Our target is a bacterial dinitrogenase iron-molybdenum cofactor biosynthesis domain-containing protein.

Here is its sequence: MNVMIPVRPDGSVEPRFGKAPMVAVAQVDDNGHVTQWQTFEVEWDRLHDEGTEGSHHARIVRFLREHEVVACVATHAGMGMQRTLAAMKVPLLPATLPDARESVEQAMVAACAAVKDEAE

And here is our starting nanobody, numbered straight along the chain: QVQLQESGGGLVQPGGSLRLSCAASGFTLSKYHMSWVRQAPGEGREWVSYIFKKGGTTYYADSVKGRFTIARDNVKNTLYLLMDSLKSDDTAVYYCARLDVRIGDGVISGGEHVWGQGTQVTVSS

The two are predicted to dock like this:
Amino acid sequence: MNVMIPVRPDGSVEPRFGKAPMVAVAQVDDNGHVTQWQTFEVEWDRLHDEGTEGSHHARIVRFLREHEVVACVATHAGMGMQRTLAAMKVPLLPATLPDARESVEQAMVAACAAVKDEAE
Amino acid sequence: QVQLQESGGGLVQPGGSLRLSCAASGFTLSKYHMSWVRQAPGEGREWVSYIFKKGGTTYYADSVKGRFTIARDNVKNTLYLLMDSLKSDDTAVYYCARLDVRIGDGVISGGEHVWGQGTQVTVSS
Repeated sequence: MNVMIPVRPDGSVEPRFGKAPMVAVAQVDDNGHVTQWQTFEVEWDRLHDEGTEGSHHARIVRFLREHEVVACVATHAGMGMQRTLAAMKVPLLPATLPDARESVEQAMVAACAAVKDEAE
Repeated sequence: QVQLQESGGGLVQPGGSLRLSCAASGFTLSKYHMSWVRQAPGEGREWVSYIFKKGGTTYYADSVKGRFTIARDNVKNTLYLLMDSLKSDDTAVYYCARLDVRIGDGVISGGEHVWGQGTQVTVSS
């Protein structure tokens, strides 16, 4: 399953979500461990300033659909972005570490452990 | 009406202890994954701890492991964060969050998380 996180070029978490210049898409196994990592220069900071708010949210939604993103990990998101993710049924999980890959893995290992806790 | 209300913050010396409370209303706390998140001045939100809805499995950020304990009281519908051995780096606004996440059969889904208003913790000599 694919998880997106805003990322800086040095691999640290990017605090901007809707205006992130770069994001990563992580492929995560059934235990929550990261198996593949790809970065994308999405330029949402520049593109946000060139269009309308509605067209920018549509751009983000299109990216999430094209990459089959099922969850996002971030330190921040505005209320508009949270509503957009909720409408797509894509949960937003907290980024808890400075490193983006480790933040994805910690969030997803925790989430996958919750699945085992529910299985009875 | 779904609400979370944090309390128990304050000023404490290094090495001290605090107990944060998060009173939940409008929903049953044990049916949701719950979390504590903190935000220090000029920084992003830092995940502190999770407690899962069934079984009560807990997770901690490495920065607080061994010093902080998340707990819940399902009778009082209240989430707690017990903080021991406090350091200046623990100074932040602490938020209680209901995570709207469902995971089953390899499918993840969710909506908007519910946040409290936060409670200030200041660790200073």

Every structure and effect on binding you'll hear about is a computed prediction, presumably a reasonable guess, but never a measurement.

Let's begin with S109V, in the binder's CDR3 loop, where Ser109 just grazes the target's Lys89 and Pro91. On this prediction, S109V would make binding weaker. The mutant has no reliable placement on the target, so I can't tell you what valine touches. Perhaps the loop needs serine's polar hydroxyl, though such faint contacts don't establish that. The starting design remains our best so far, which I'll call the incumbent.

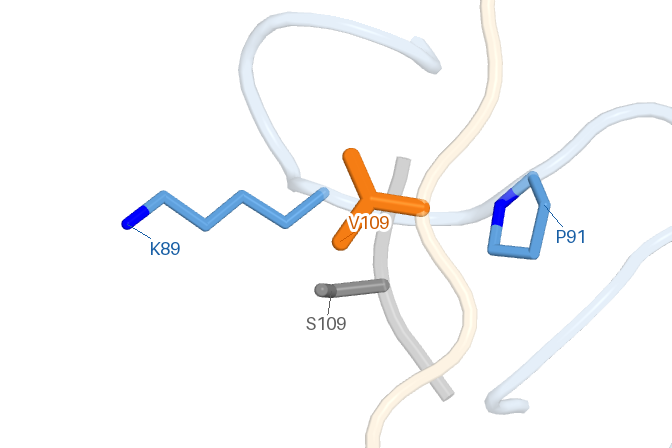
S109V beside target Lys89 and Pro91, with the old side chain in gray, the new one in orange and target residues in blue. These views use one predicted model apiece and draw its polar contacts as dashes; the text goes by what most predictions agree on, which may be fewer bonds.

Now take H113G, further along CDR3. His113 makes a hydrogen bond to the backbone of the target's Leu92. After H113G, the modelled binder probably holds on more loosely, although there is some doubt here. Its position on the target is uncertain. Glycine has no side chain to make that bond, and it adds flexibility, so either could be responsible. We keep the histidine.

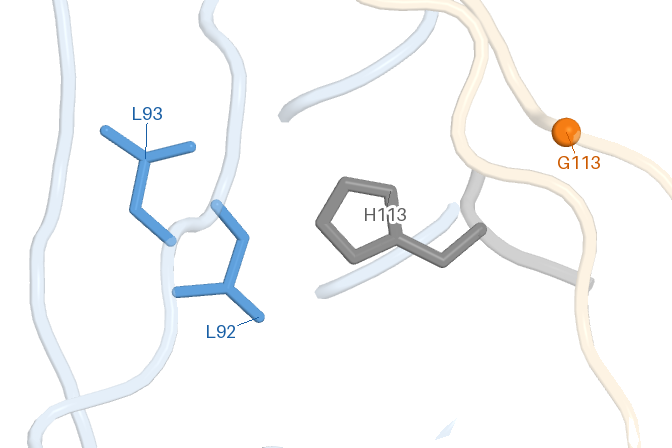
H113G, shown with target Leu92 and Leu93.

The next mutant is G110Y. The binder's Gly110 forms a hydrogen bond, backbone to backbone, with the target's Lys89. G110Y weakens predicted binding, and no trustworthy arrangement of the complex emerges. You might expect a backbone bond to survive a side-chain swap. But glycine fits spaces and adopts angles that other residues find difficult, and this bond may depend on that.

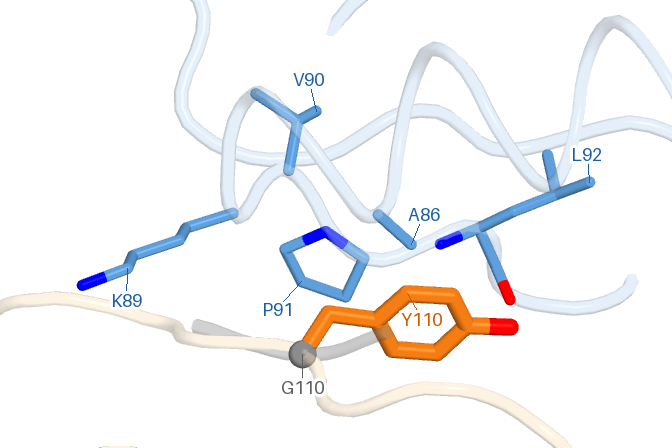
G110Y among target Ala86, Lys89, Val90, Pro91 and Leu92.

One residue along, G111I puts a branched hydrocarbon where the binder's Gly111 only brushes Ala86, on a target helix. By this calculation, the change would make binding weaker. We can't read new contacts from such an uncertain complex. My inference is that the loop needs to be compact or flexible here, even though the glycine itself touches so little.

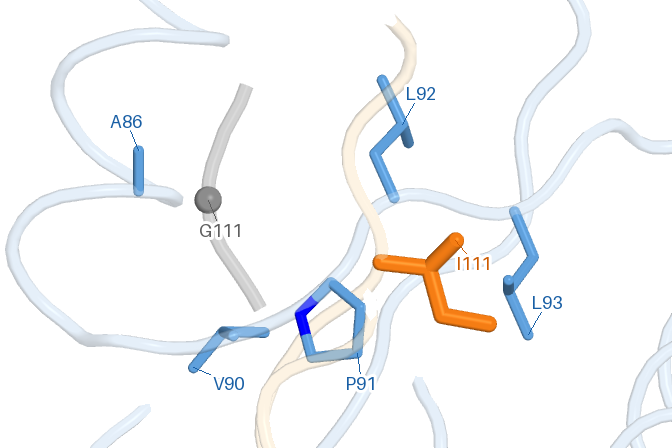
G111I laid onto the incumbent's pose, near target Ala86 and Val90 through Leu93.

Back at position 110, G110L tries leucine in place of the glycine that bonds to the backbone of target Lys89. After G110L, the binder is expected to bind more loosely, and it finds no convincing place to sit. An aliphatic side chain fares poorly just as the aromatic one does, which suggests the difficulty goes beyond tyrosine's ring.

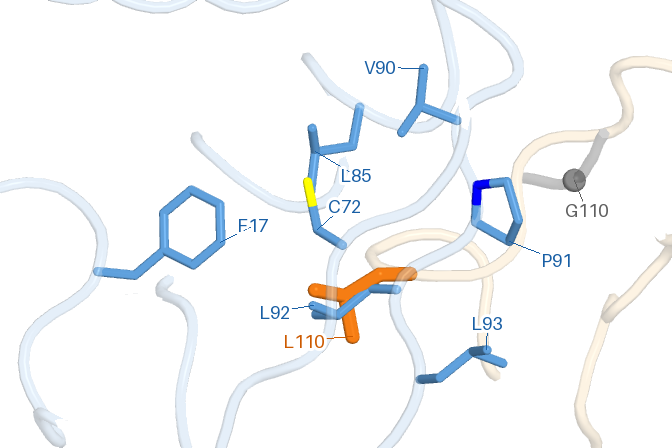
G110L laid onto the incumbent's pose, with target residues including Phe17, Cys72, Leu85 and Val90.

What about G110T? Threonine is smaller and polar, and it replaces that same glycine paired with target Lys89. G110T weakens computed binding, leaving the docking unresolved. So trimming the side chain and giving it a hydroxyl isn't enough. It may be that any side chain disturbs the close approach of the two backbones.

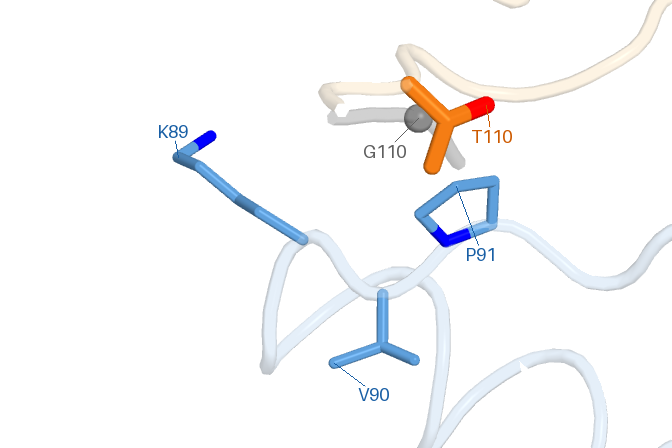
G110T next to target Lys89, Val90 and Pro91.

With S109M, we return to the serine that lightly touches target Lys89 and Pro91, and swap in a long, flexible methionine. On this prediction, S109M would loosen binding. There's no dependable picture of what methionine contacts. Since it is unbranched, valine's branching can't be the whole story at this position; what the two share is a greasy side chain with no hydroxyl.

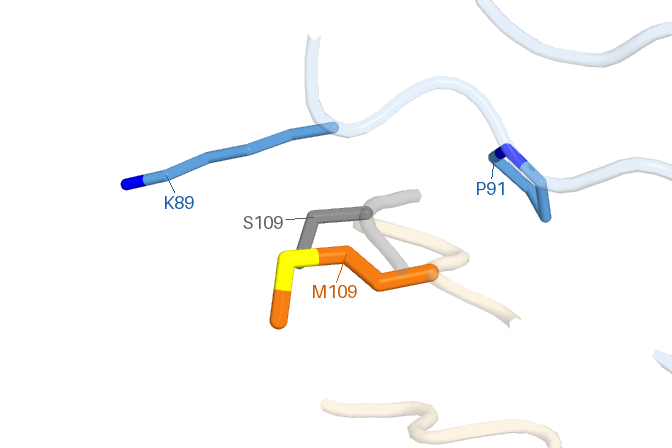
S109M, shown with target Lys89 and Pro91.

S109I puts isoleucine at the same spot, again replacing serine's glancing contact with target Lys89 and Pro91. After S109I, the binder is predicted to hold less tightly, with no settled position on the target. Valine, methionine and isoleucine now agree, and I would infer that this part of the loop is poorly suited to hydrophobic residues.

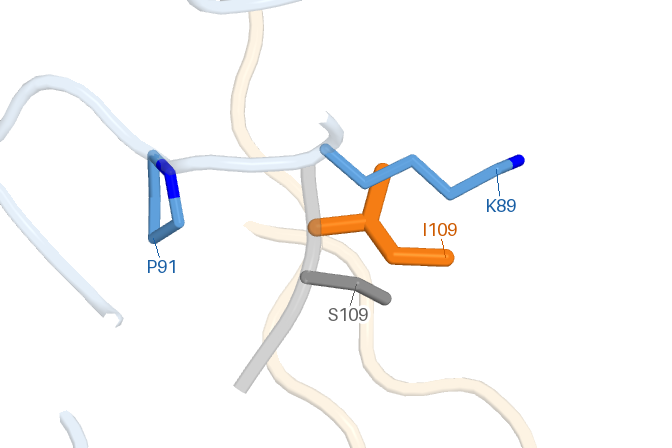
S109I alongside target Lys89 and Pro91.

Now consider E112I. In the incumbent, Glu112 of CDR3 forms a salt bridge with Arg83 on a target helix. E112I weakens modelled binding, and the mutant's contacts can't be assigned with confidence. Isoleucine has no charge to offer the arginine, so losing that attraction is a plausible reason, though a shift in the loop's shape could also contribute.

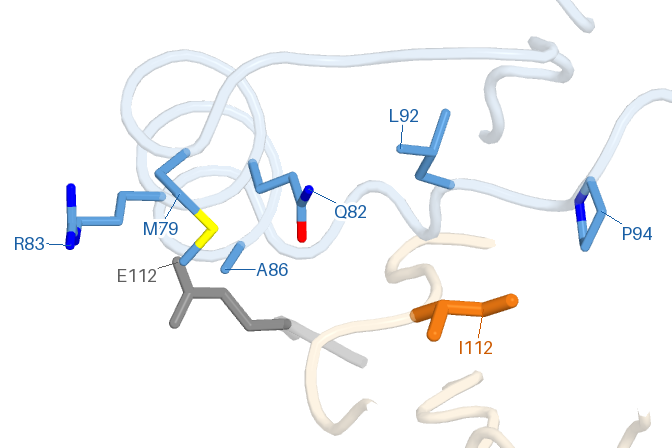
E112I laid onto the incumbent's pose, with target residues including Met79, Gln82, Arg83 and Ala86.

G111Y brings a tyrosine to the binder glycine that skims target Ala86. The prediction is that G111Y would make binding weaker. Again, we get no reliable bound structure. With both isoleucine and tyrosine disfavored, position 111 seems to need glycine's small size or its backbone freedom.

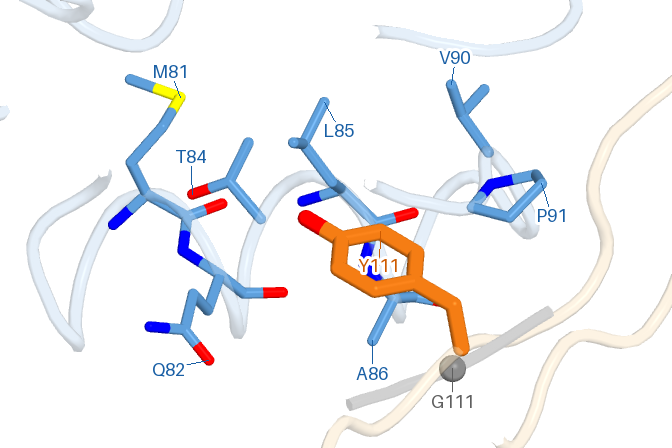
G111Y laid onto the incumbent's pose, with target residues including Met81, Gln82, Leu85 and Ala86.

G110E introduces a negative charge at Gly110, whose backbone partner, target Lys89, carries a positive side chain. After G110E, the binder is expected to bind more loosely, and where it would sit is unclear. Any attraction to the lysine evidently doesn't compensate. Aromatic, aliphatic, polar and charged replacements all lose here, pointing to a need for glycine itself. The starting design is still the incumbent.

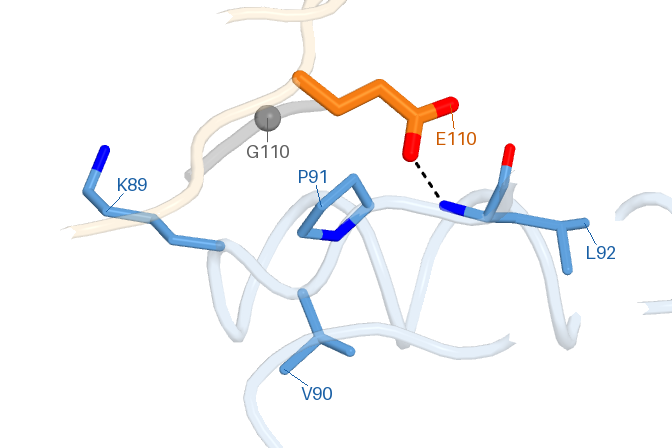
E110 replacing glycine in G110E, near target Lys89, Val90, Pro91 and Leu92.

Over in CDR1, we have H33I. His33 makes only a faint contact with Ala114, on a helix near the end of the target chain. H33I strengthens predicted binding, and this mutant becomes the incumbent. Ile33 itself has no lasting contact with the target, but the binder's Phe52 now also rests against target Ala111. The benefit may therefore be indirect, with isoleucine altering how the neighboring CDR2 loop meets the helix.

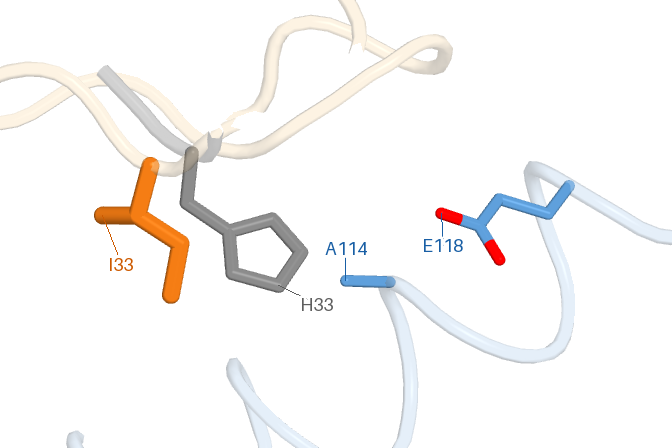
H33I, shown with target Ala114 and Glu118.

Carrying Ile33 forward, we try E112R, a charge reversal. In this incumbent, Glu112 only grazes target Arg83 and Ala86. On this prediction, E112R would make binding weaker, and the complex is too uncertain to inspect. Arginine could repel Arg83. Taken with the isoleucine result, that suggests a negative charge is useful here even without a steady salt bridge. Glu112 stays.

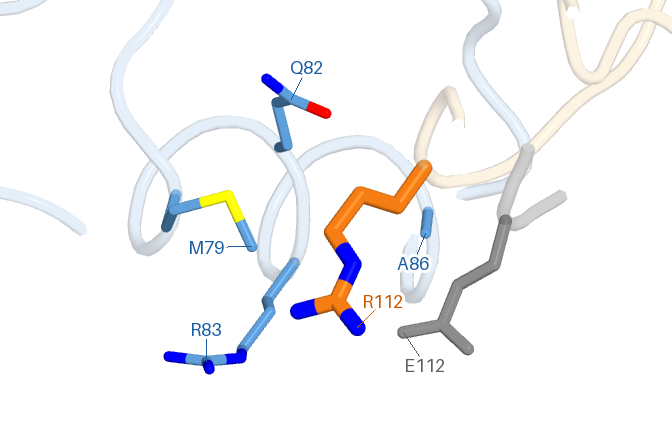
E112R near target Met79, Gln82, Arg83 and Ala86.

Next is F52S, in CDR2. Phe52 lays its ring against the target helix at Ala110, Ala111 and Ala114, and serine is much smaller and polar. After F52S, the binder is predicted to bind far more tightly. This is our new incumbent, carrying both H33I and F52S.

Ser52 makes no consistent target contact, so look at the binder's framework. Arg45 gains a backbone-to-backbone hydrogen bond with target Ala77, and Trp47 now presses against target His76 and Ala77. Meanwhile, binder Lys53 loses its salt bridge to target Glu118. My reading is that the bulky ring props the nanobody up, and removing it lets the framework settle against a target loop. A residue can make respectable contacts and still obstruct a better overall fit.

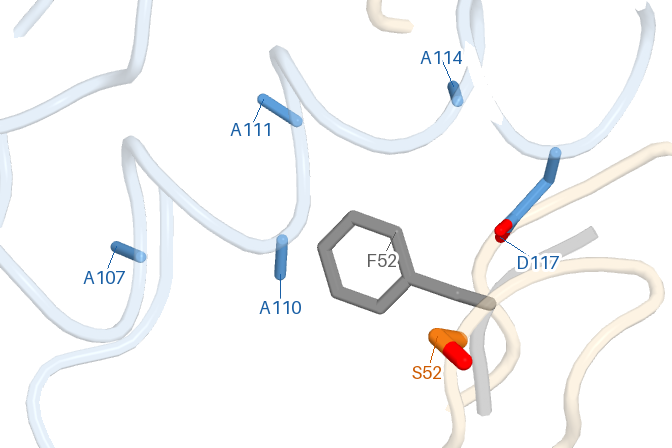
F52S beside target Ala107, Ala110, Ala111, Ala114 and Asp117.

On that background, D100M replaces a charged CDR3 residue with a hydrophobic one. Asp100 has just a marginal contact with target Pro91. D100M leaves predicted binding essentially unchanged. Methionine touches Pro91 just as lightly, and the binder's Glu112 loses its packing against target Ala86. Neither side chain at position 100 seems engaged enough to matter much, and we keep the aspartate.

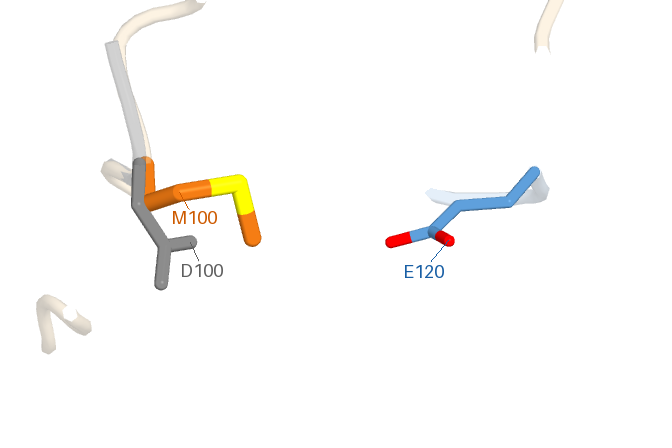
D100M, shown with target Glu120.

Now S109T, at the binder serine that still brushes target Lys89 and Pro91. On this prediction, S109T would make binding about the same, so the incumbent stands. Threonine keeps both light contacts. Elsewhere, binder Ile33 packs against target Ala114 and binder Lys53 regains its salt bridge with target Glu118, while binder Tyr50 loses its packing on target Gln106.

Threonine is shaped like valine but has a hydroxyl, which fits a preference for polarity here. Be careful, though: the hydrophobic replacements are all on the starting design, and this incumbent may simply be more forgiving.

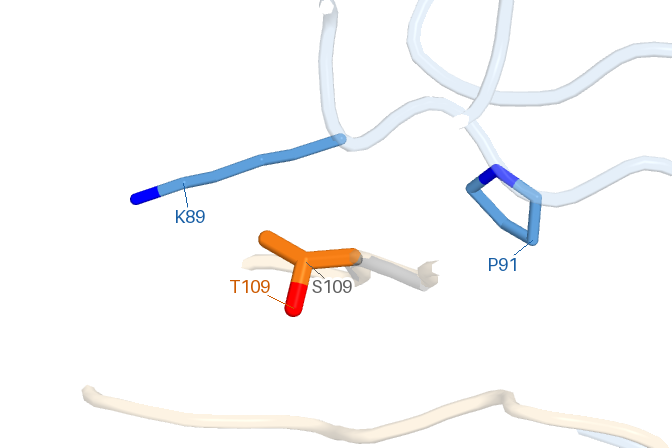
S109T next to target Lys89 and Pro91.

So the best design overall carries H33I and F52S. Its modelled interface is confident, and it is predicted to bind far better than the start.

Here is its sequence: QVQLQESGGGLVQPGGSLRLSCAASGFTLSKYIMSWVRQAPGEGREWVSYISKKGGTTYYADSVKGRFTIARDNVKNTLYLLMDSLKSDDTAVYYCARLDVRIGDGVISGGEHVWGQGTQVTVSS

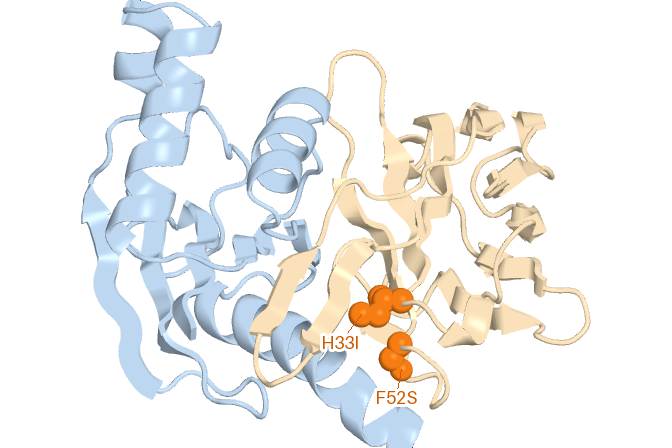
The whole final complex, with the target in pale blue, the binder in pale orange and the H33I and F52S side chains as orange spheres.

What does this target want from a binder? The predictions favor hydrophobic CDR3 side chains on its nonpolar surface: Val101 against target Pro91 and Leu93, Ile103 against target Ala111, Cys112 and Val115, and Ile108 against target Met1, Val70, Ala71, Pro91 and Met108. Aromatic residues extend the interface, with Trp47 spanning the target's His76, Ala77 and Leu92 through Pro94, Tyr50 and Tyr59 meeting target Gln106, and Trp115 lying on target Ala77 and Met79. The framework's Arg45, Trp47 and Asp62 make backbone hydrogen bonds to target Ala77, Thr75 and Thr96, respectively. Those roles come from the modelled structure alone, since no mutant tests them.

Among the tested positions, the predictions favor glycine at binder positions 110 and 111, a small hydroxyl-bearing residue at 109, glutamate at 112 and probably histidine at 113, for its bond to the target's Leu92 backbone. Position 100 accepts aspartate or methionine. They argue against side chains on those glycines, hydrophobic residues at 109, and removing or reversing the charge at 112. And they favor isoleucine at 33 together with a small serine in place of the ring at 52, which apparently leaves room for the framework to join CDR3 in holding the target.